# Mutating a minibinder against a bacterial cytoplasmic protein

The target is a bacterial cytoplasmic protein, or possibly one domain of it: MAQNEQFDFKVDTDNLYREDAITDLKVASIRRMIPVGADGKDDPGRAPVFYGHTQIMTPQGPLPLQAKLAANNLGEAIEAFPKAMEQEMAQMVQQIRKMQEEEQQKKQRDDSRIIVPGR

The starting minibinder is: SYEVMRGIQNEIRRDIRRAARSGDISALRFHERILRVLIPRARRTGAVSRRNRQRLLYLLRRAREFIRELNQ

All structures and outcomes described here are computed predictions, and none has been measured.

## Step 1: R33T and G46F

The binder bearing R33T and G46F is predicted to engage the target far less tightly than the starting design, which remains the current lead. Binder Arg33, on helix 2, rests against target Gln100 and forms a salt bridge with Glu103, while the binder's loop residue Gly46 grazes target Tyr51. The variant cannot be placed reliably, so the effects of losing a charge and replacing a flexible glycine cannot be separated.

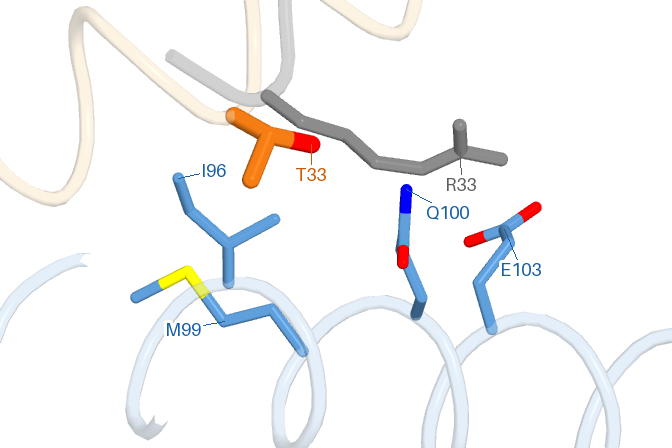
R33T, with the old side chain in gray, the new one in orange, and target Ile96, Met99, Gln100 and Glu103 in blue. Each close-up shows one of several predicted models, with close polar atoms joined by dashes; the text goes by what most predictions agree on, which may be fewer bonds.

## Step 2: V4I, F30M, I34L and A47R

For predicted binding, V4I, F30M, I34L and A47R together are highly detrimental. In the current lead, Val4 brushes target Ser29 and His53, Phe30 covers target Thr58, Gln60 and Gly61, and Ile34 meets target Leu63. Binder Ala47 nestles against target Tyr51 and Gln66. Arginine may be too large there, though the variant has no dependable binding geometry to show it.

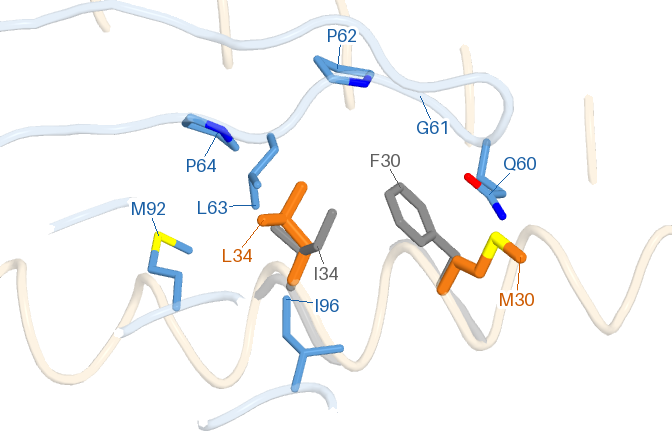
I34L and F30M, overlaid on the earlier pose, near target Gln60, Leu63, Met92 and Ile96.

## Step 3: R33N and R36I

Following R33N and R36I, the binder is expected to bind much more weakly. Both binder arginines form salt bridges with target Glu103, and Arg36 also leans on target Met99. Neither replacement is charged, so removing both partners of the glutamate at once may be costly. The new contacts are uncertain.

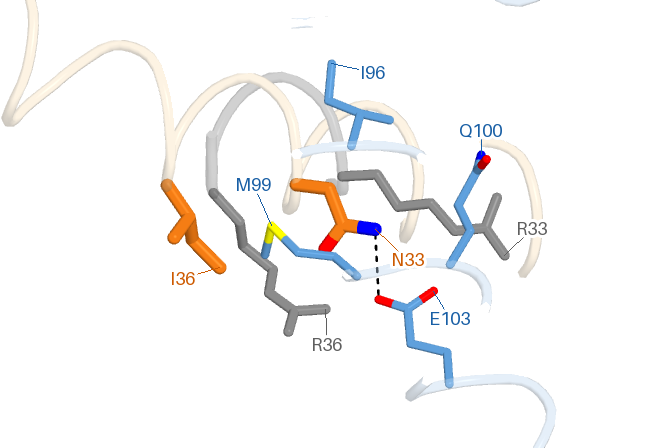
R33N and R36I beside target Ile96, Met99, Gln100 and Glu103.

## Step 4: D15E, H31R, R33T and L38T

The binder bearing D15E, H31R, R33T and L38T is modelled to engage the target about as tightly as the current lead, which is retained. Binder Glu15 reaches target Gly61 and Pro62 more fully than aspartate does. Binder Arg31 keeps histidine's hydrogen bond to the target backbone at Gln60 and adds one at Pro62, while binder Thr38 holds target Pro64 but loses Met92.

Binder Thr33 trades target Gln100 and Glu103 for Ile96 and Met99. Its salt bridge therefore seems dispensable in this setting, which casts suspicion on G46F in step 1.

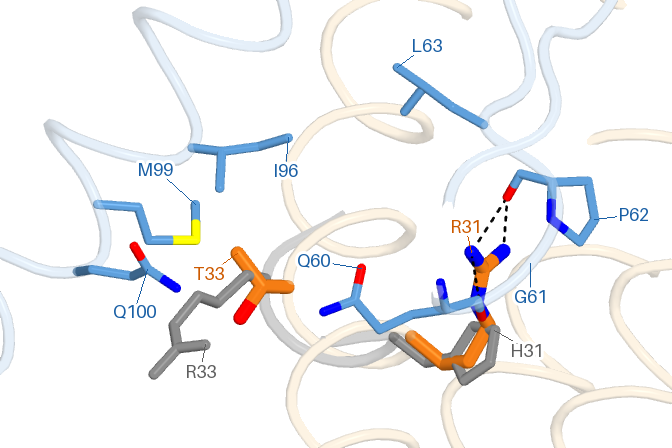
R33T and H31R with target Gln60, Pro62, Ile96 and Met99.

## Step 5: Y2K, V4H, M5S and F30L

For computed binding, the set Y2K, V4H, M5S and F30L is detrimental. Binder Tyr2, Val4 and Met5 only skim the target, around Glu19, Ser29 and His53, whereas binder Phe30 lies against the target's Gln60 loop. The variant's position is unresolved, but losing nonpolar and aromatic surface is a plausible cost.

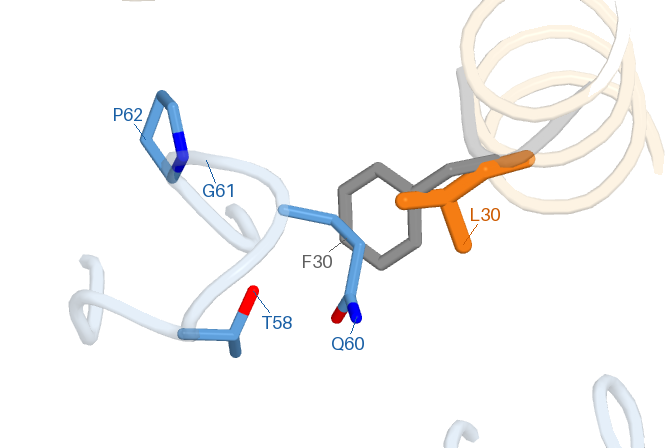
F30L beside target Thr58, Gln60, Gly61 and Pro62.

## Step 6: I12L and V48I

Following I12L and V48I, the binder is predicted to bind more weakly. Binder Ile12 lightly touches target Pro62 and Pro64, and binder Val48 sits against target Gln66. Both mutations are conservative, yet no clear arrangement of the complex emerges, and the contacts do not explain the loss.

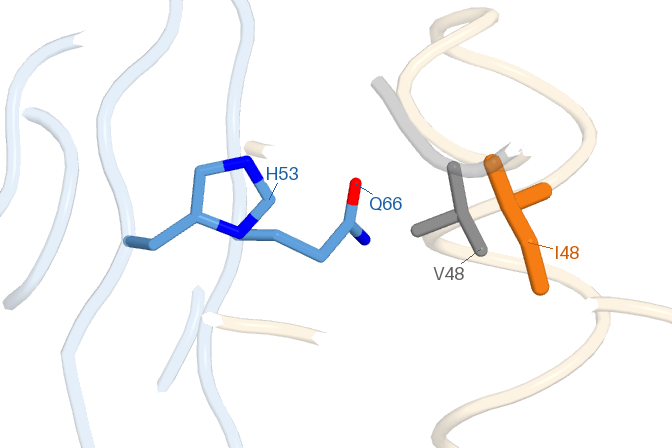
V48I, superimposed on the earlier pose, with target His53 and Gln66.

## Step 7: R36S, V37L, L38F and A47K

The binder bearing R36S, V37L, L38F and A47K is expected to engage the target far less tightly than the current lead. Binder Val37 fits among Met92, Gln95, Ile96 and Met99 of the target helix, and binder Leu38 spans target Pro64 and Met92. Enlarging both, along with binder Ala47, may crowd the interface, while serine cannot keep the salt bridge to target Glu103. No trustworthy complex is available to check this.

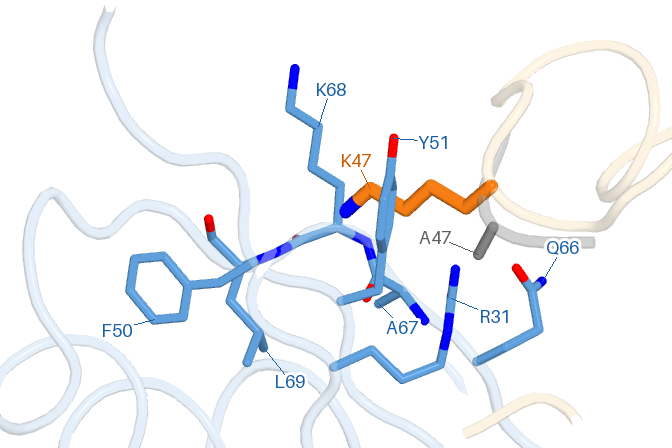
A47K, laid over the earlier pose, near target Arg31, Tyr51, Gln66 and Lys68.

## Step 8: E11N, F30I, R33I and I34L

For modelled binding, combining E11N, F30I, R33I and I34L is detrimental. Binder Glu11 has only glancing contact with target Gln55, Met57 and Pro62. The other mutations reshape the face of helix 2 that meets target Gln60, Leu63 and Gln100. With the variant's placement in doubt, none can be singled out.

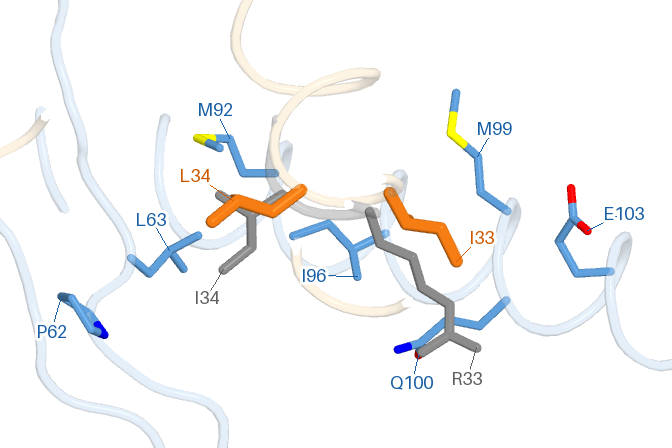
R33I and I34L with target Leu63, Ile96, Met99 and Glu103.

## Step 9: F30R and A47R

Following F30R and A47R, predicted binding is much weaker, and the starting design remains the current lead. Long, charged side chains replace binder Phe30, beside target Gln60, and binder Ala47, whose backbone hydrogen-bonds to target Arg31. The variant finds no convincing fit, perhaps through crowding or repulsion from that target arginine.

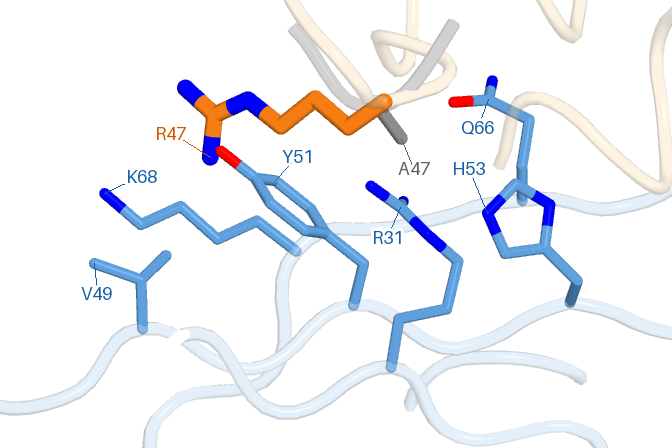
A47R, overlaid on the earlier pose, among target Arg31, Tyr51, His53 and Gln66.

## Step 10: Y2T, V4F, R33I and L38Q

The binder bearing Y2T, V4F, R33I and L38Q is predicted to engage the target more tightly than the current lead, and all four mutations are carried forward. Where valine hardly reaches, binder Phe4 lies on target strand residues Ser29, His53 and Thr54. Binder Ile33 gives up the salt bridge and settles against target Ile96, Met99 and Gln100, a largely nonpolar patch suited to isoleucine.

Binder Thr2 has no persistent contact, and Gln38 keeps target Pro64 but loses Met92. Along helix 1, Ile8 and Glu11 gain target Pro62, and Ile12 gains target Pro64. Broader packing probably helps, though no mutation is isolated, and R33I also appears in the setback of step 8.

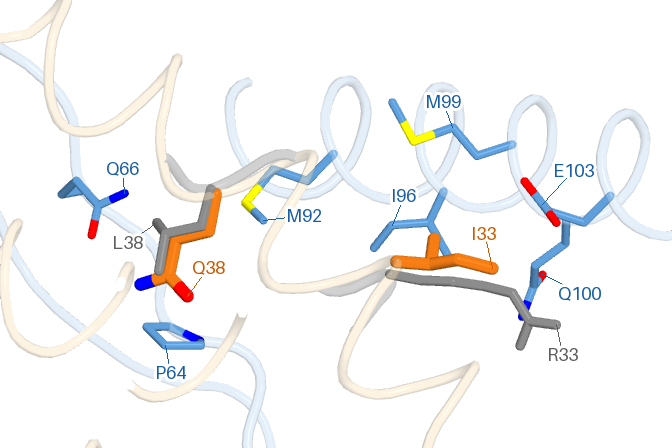
R33I and L38Q with target Pro64, Met92, Ile96, Met99 and Gln100.

## Step 11: I8F and Q38L

For predicted binding, I8F with Q38L is highly beneficial, and this variant becomes the current lead. Binder Ile8 contacts target Gln55, Pro62 and Pro64, whereas Phe8 concentrates on Pro64. The restored binder Leu38 regains target Met92.

The neighbours adjust too. Binder Phe4 gains target Gln55, Met5 moves from target His53 to Pro64, and Phe30 gains target Gln100. Binder Ile12 leaves target Pro64, and His31 loses its hydrogen bond to target Gln60. Aromatic rings pair well with proline, so a better nonpolar enclosure of Pro64 may underlie the gain.

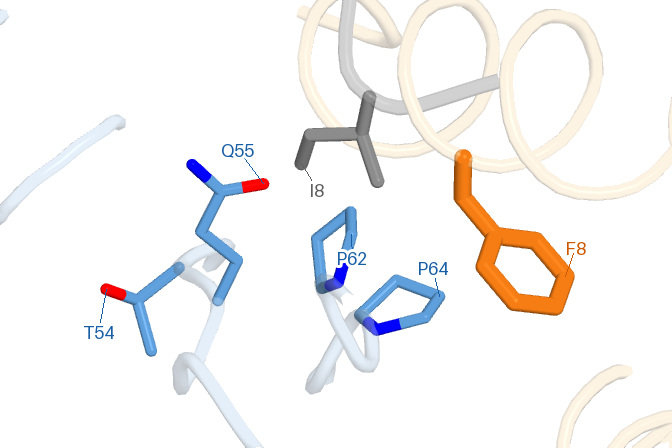
I8F beside target Thr54, Gln55, Pro62 and Pro64.

## Step 12: L38Q and P40D

Following L38Q and P40D, the binder is computed to bind more strongly, so both mutations join the current lead. Binder Gln38 now preserves leucine's contacts with target Pro64 and Met92 and adds a hydrogen bond to the Pro64 backbone. Binder Asp40 just grazes target Gln95, where proline has no lasting contact. Since proline disrupts helical hydrogen bonding, its removal may steady helix 2. Either mutation could account for the gain.

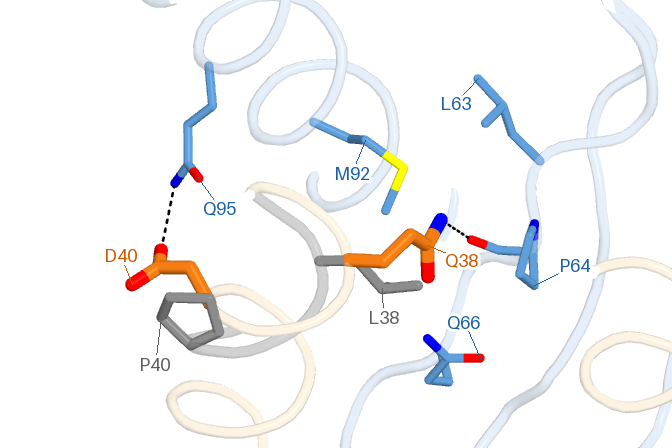
L38Q and P40D with target Pro64, Gln66, Met92 and Gln95.

## Step 13: F4W, M5Y, I33Y and R41E

The binder bearing F4W, M5Y, I33Y and R41E is modelled to engage the target far less tightly than the current lead. Binder Arg41 forms a salt bridge with target Glu88 and lies along Gln91 and Met92, so a glutamate here could be repelled. Larger aromatics may also overfill the sites at target His53, Pro64 and Ile96. Both ideas are tentative, as the variant cannot be positioned with confidence.

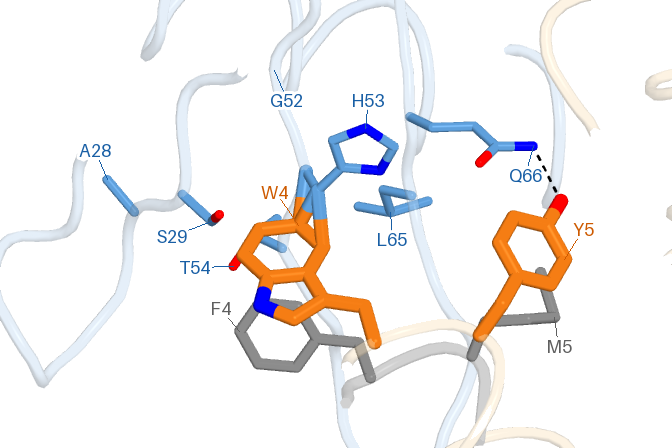
F4W and M5Y near target Ser29, His53, Thr54 and Gln66.

## Step 14: T2D, R41Y, T45N and A47F

For expected binding, T2D, R41Y, T45N and A47F are together strongly detrimental. Binder Thr2 rests on target His53, and Thr45 only skirts the target near Gln66. The new contacts are unknown, but tyrosine at binder position 41 cannot form the salt bridge to target Glu88, and phenylalanine may not fit alanine's place against target Tyr51, Gln66 and Ala67.

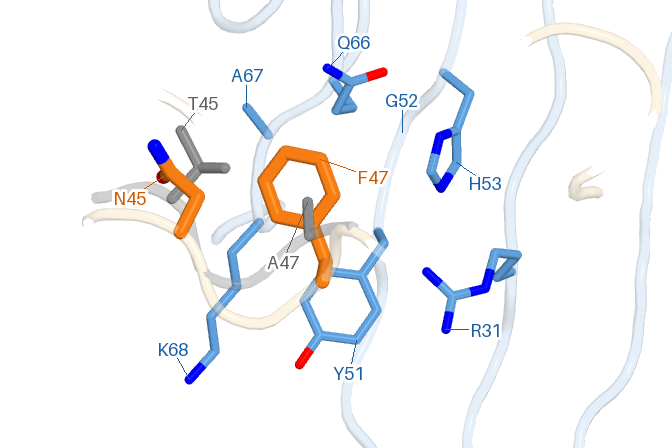
A47F and T45N, superimposed on the earlier pose, with target Arg31, Tyr51, Gln66 and Ala67.

## Step 15: V37Y and R41T

Following V37Y and R41T, the binder is predicted to bind far more weakly. Binder Tyr37 touches the same target helix residues as valine, while the short Thr41 scarcely reaches target Glu88. Binder Arg44 takes over that salt bridge, Gln38 gains a hydrogen bond to target Gln66, and Phe8 gains target Leu63. However, binder Gln38 loses target Met92, and Ala47 loses target Ala67. The new contacts apparently do not make up for the original fit.

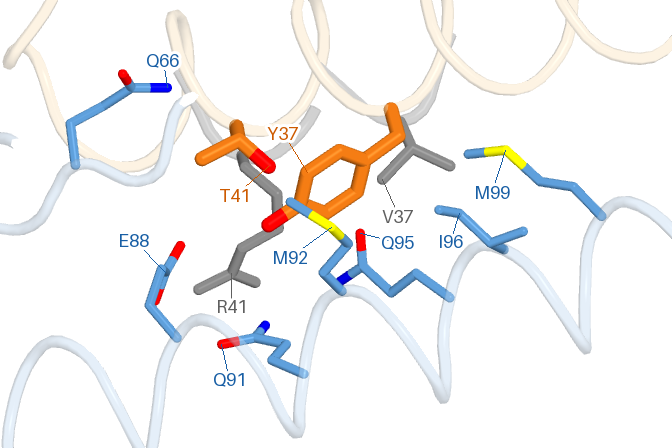
V37Y and R41T facing target Glu88, Gln91, Met92, Gln95, Ile96 and Met99.

## Step 16: T2Q, F4V, E11V and Q38L

The binder bearing T2Q, F4V, E11V and Q38L is expected to engage the target much less tightly than the current lead. Binder Gln2 leaves target His53, and Val4 contacts target Pro64 instead of His53, Thr54 and Gln55. Binder Val11 keeps target Pro62, while Leu38 keeps its packing but cannot make glutamine's hydrogen bond. Uncovering the target strand probably contributes, despite a new backbone hydrogen bond from binder Ser1 to target Ser29.

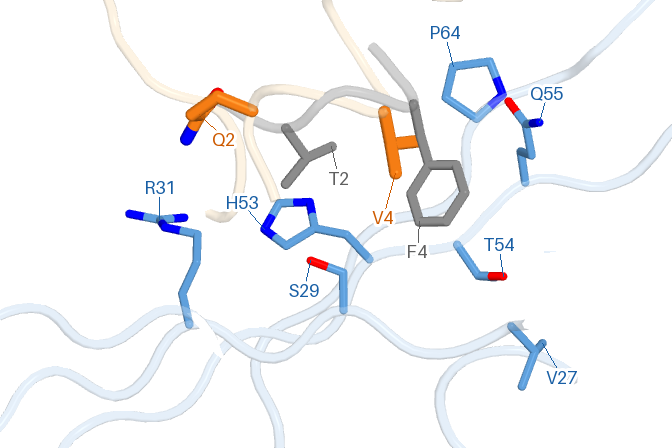
F4V and T2Q with target Arg31, His53, Thr54, Gln55 and Pro64.

## Step 17: T2S and V48H

For computed binding, T2S with V48H is highly detrimental. Binder Ser2 still rests on target His53, but His48 loses valine's contact with target Gln66. Next to it, binder Ala47 loses both its hydrogen bond to target Arg31 and its contact with Ala67. Although binder Arg41 regains a hydrogen bond to target Gln91, loosening of the loop seems to dominate.

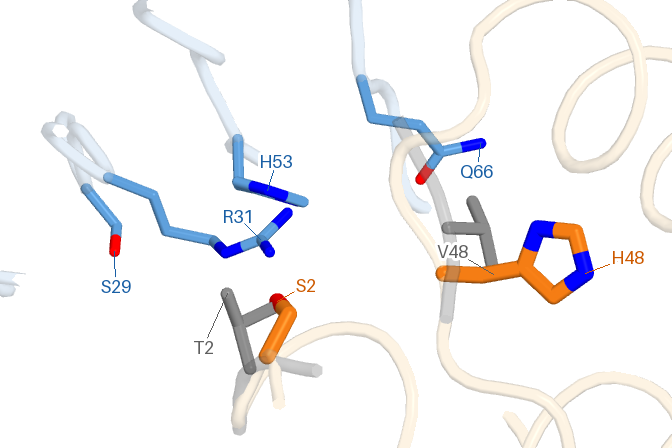
T2S and V48H with target Ser29, Arg31, His53 and Gln66.

## Step 18: V37H and R41E

Following V37H and R41E, modelled binding is much weaker. Histidine brings a larger, polar ring to valine's site between target Met92 and Ile96, and glutamate reverses the charge facing target Glu88. Either could upset the pairing of the helices, though the variant yields no reliable contacts to inspect.

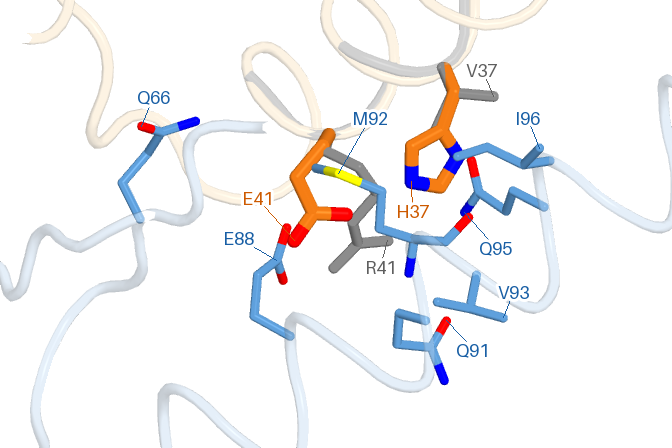
V37H and R41E, laid over the earlier pose, beside target Glu88, Gln91, Met92 and Ile96.

## Step 19: S1N, I33H, I34F and R41L

The binder bearing S1N, I33H, I34F and R41L is predicted to engage the target far less tightly than the current lead. Binder Ser1 touches target Arg31, and binder Ile33 and Ile34 both meet target Ile96. Rings may suit that patch poorly, and leucine cannot replace arginine's salt bridge to target Glu88. How this variant would sit is unclear.

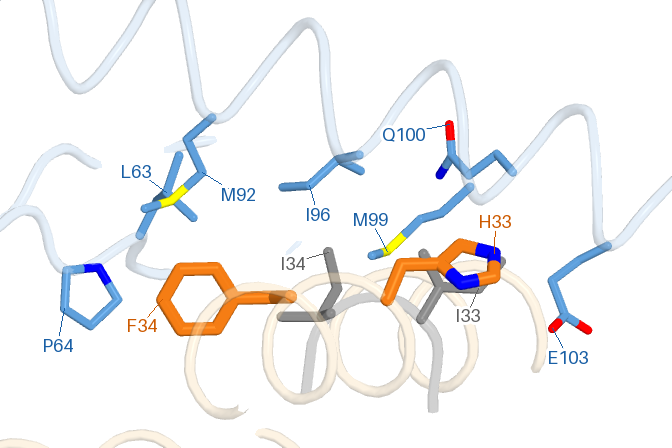
I33H and I34F near target Leu63, Met92, Ile96, Met99 and Gln100.

## The resulting design

The best design is the lead from step 12, carrying Y2T, V4F, I8F, R33I, L38Q and P40D. Its interface is modelled with confidence, and it is predicted to bind far more strongly than the starting design.

Its sequence is: STEFMRGFQNEIRRDIRRAARSGDISALRFHEIILRVQIDRARRTGAVSRRNRQRLLYLLRRAREFIRELNQ

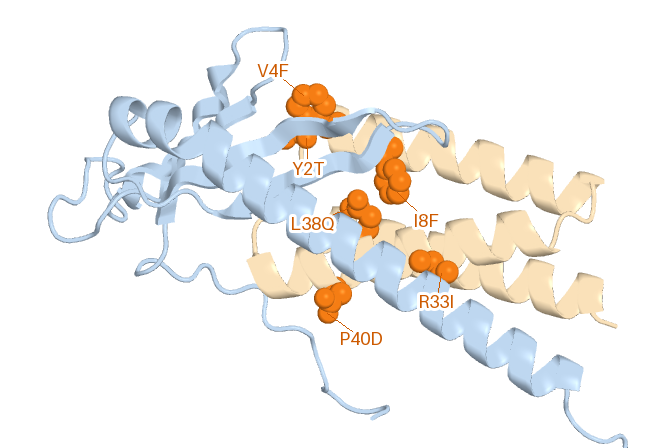
The whole final complex, with the target in pale blue, the binder in pale orange and the side chains that differ from the start as orange spheres.

## What this target wants from a binder

Every step changes several residues, so preferences at single positions are inferences. On binder helix 1, the predictions favor phenylalanine at position 4, over target His53 to Gln55, and at position 8, against target Pro64.

On helix 2, they favor compact nonpolar side chains, Ile33, Ile34 and Val37, against the target patch of Met92, Ile96 and Met99. These are flanked by binder Phe30, on target Gln60 and Gln100, and by salt bridges from binder Arg41 to target Glu88 and binder Arg29 to target Glu103. Binder position 38 accepts leucine or glutamine, with the best prediction combining Gln38, hydrogen-bonded to the target backbone, with aspartate in place of Pro40. In the binder's following loop, small Ala47 and Val48 are favored against target Gln66, with the alanine's backbone bonded to target Arg31.

The predictions argue against replacing binder Arg41, enlarging Val37, Ala47 or Val48, or exchanging Phe30, Ile34 or Arg36. Every variant with such a mutation has weaker predicted binding, although always in the company of other changes.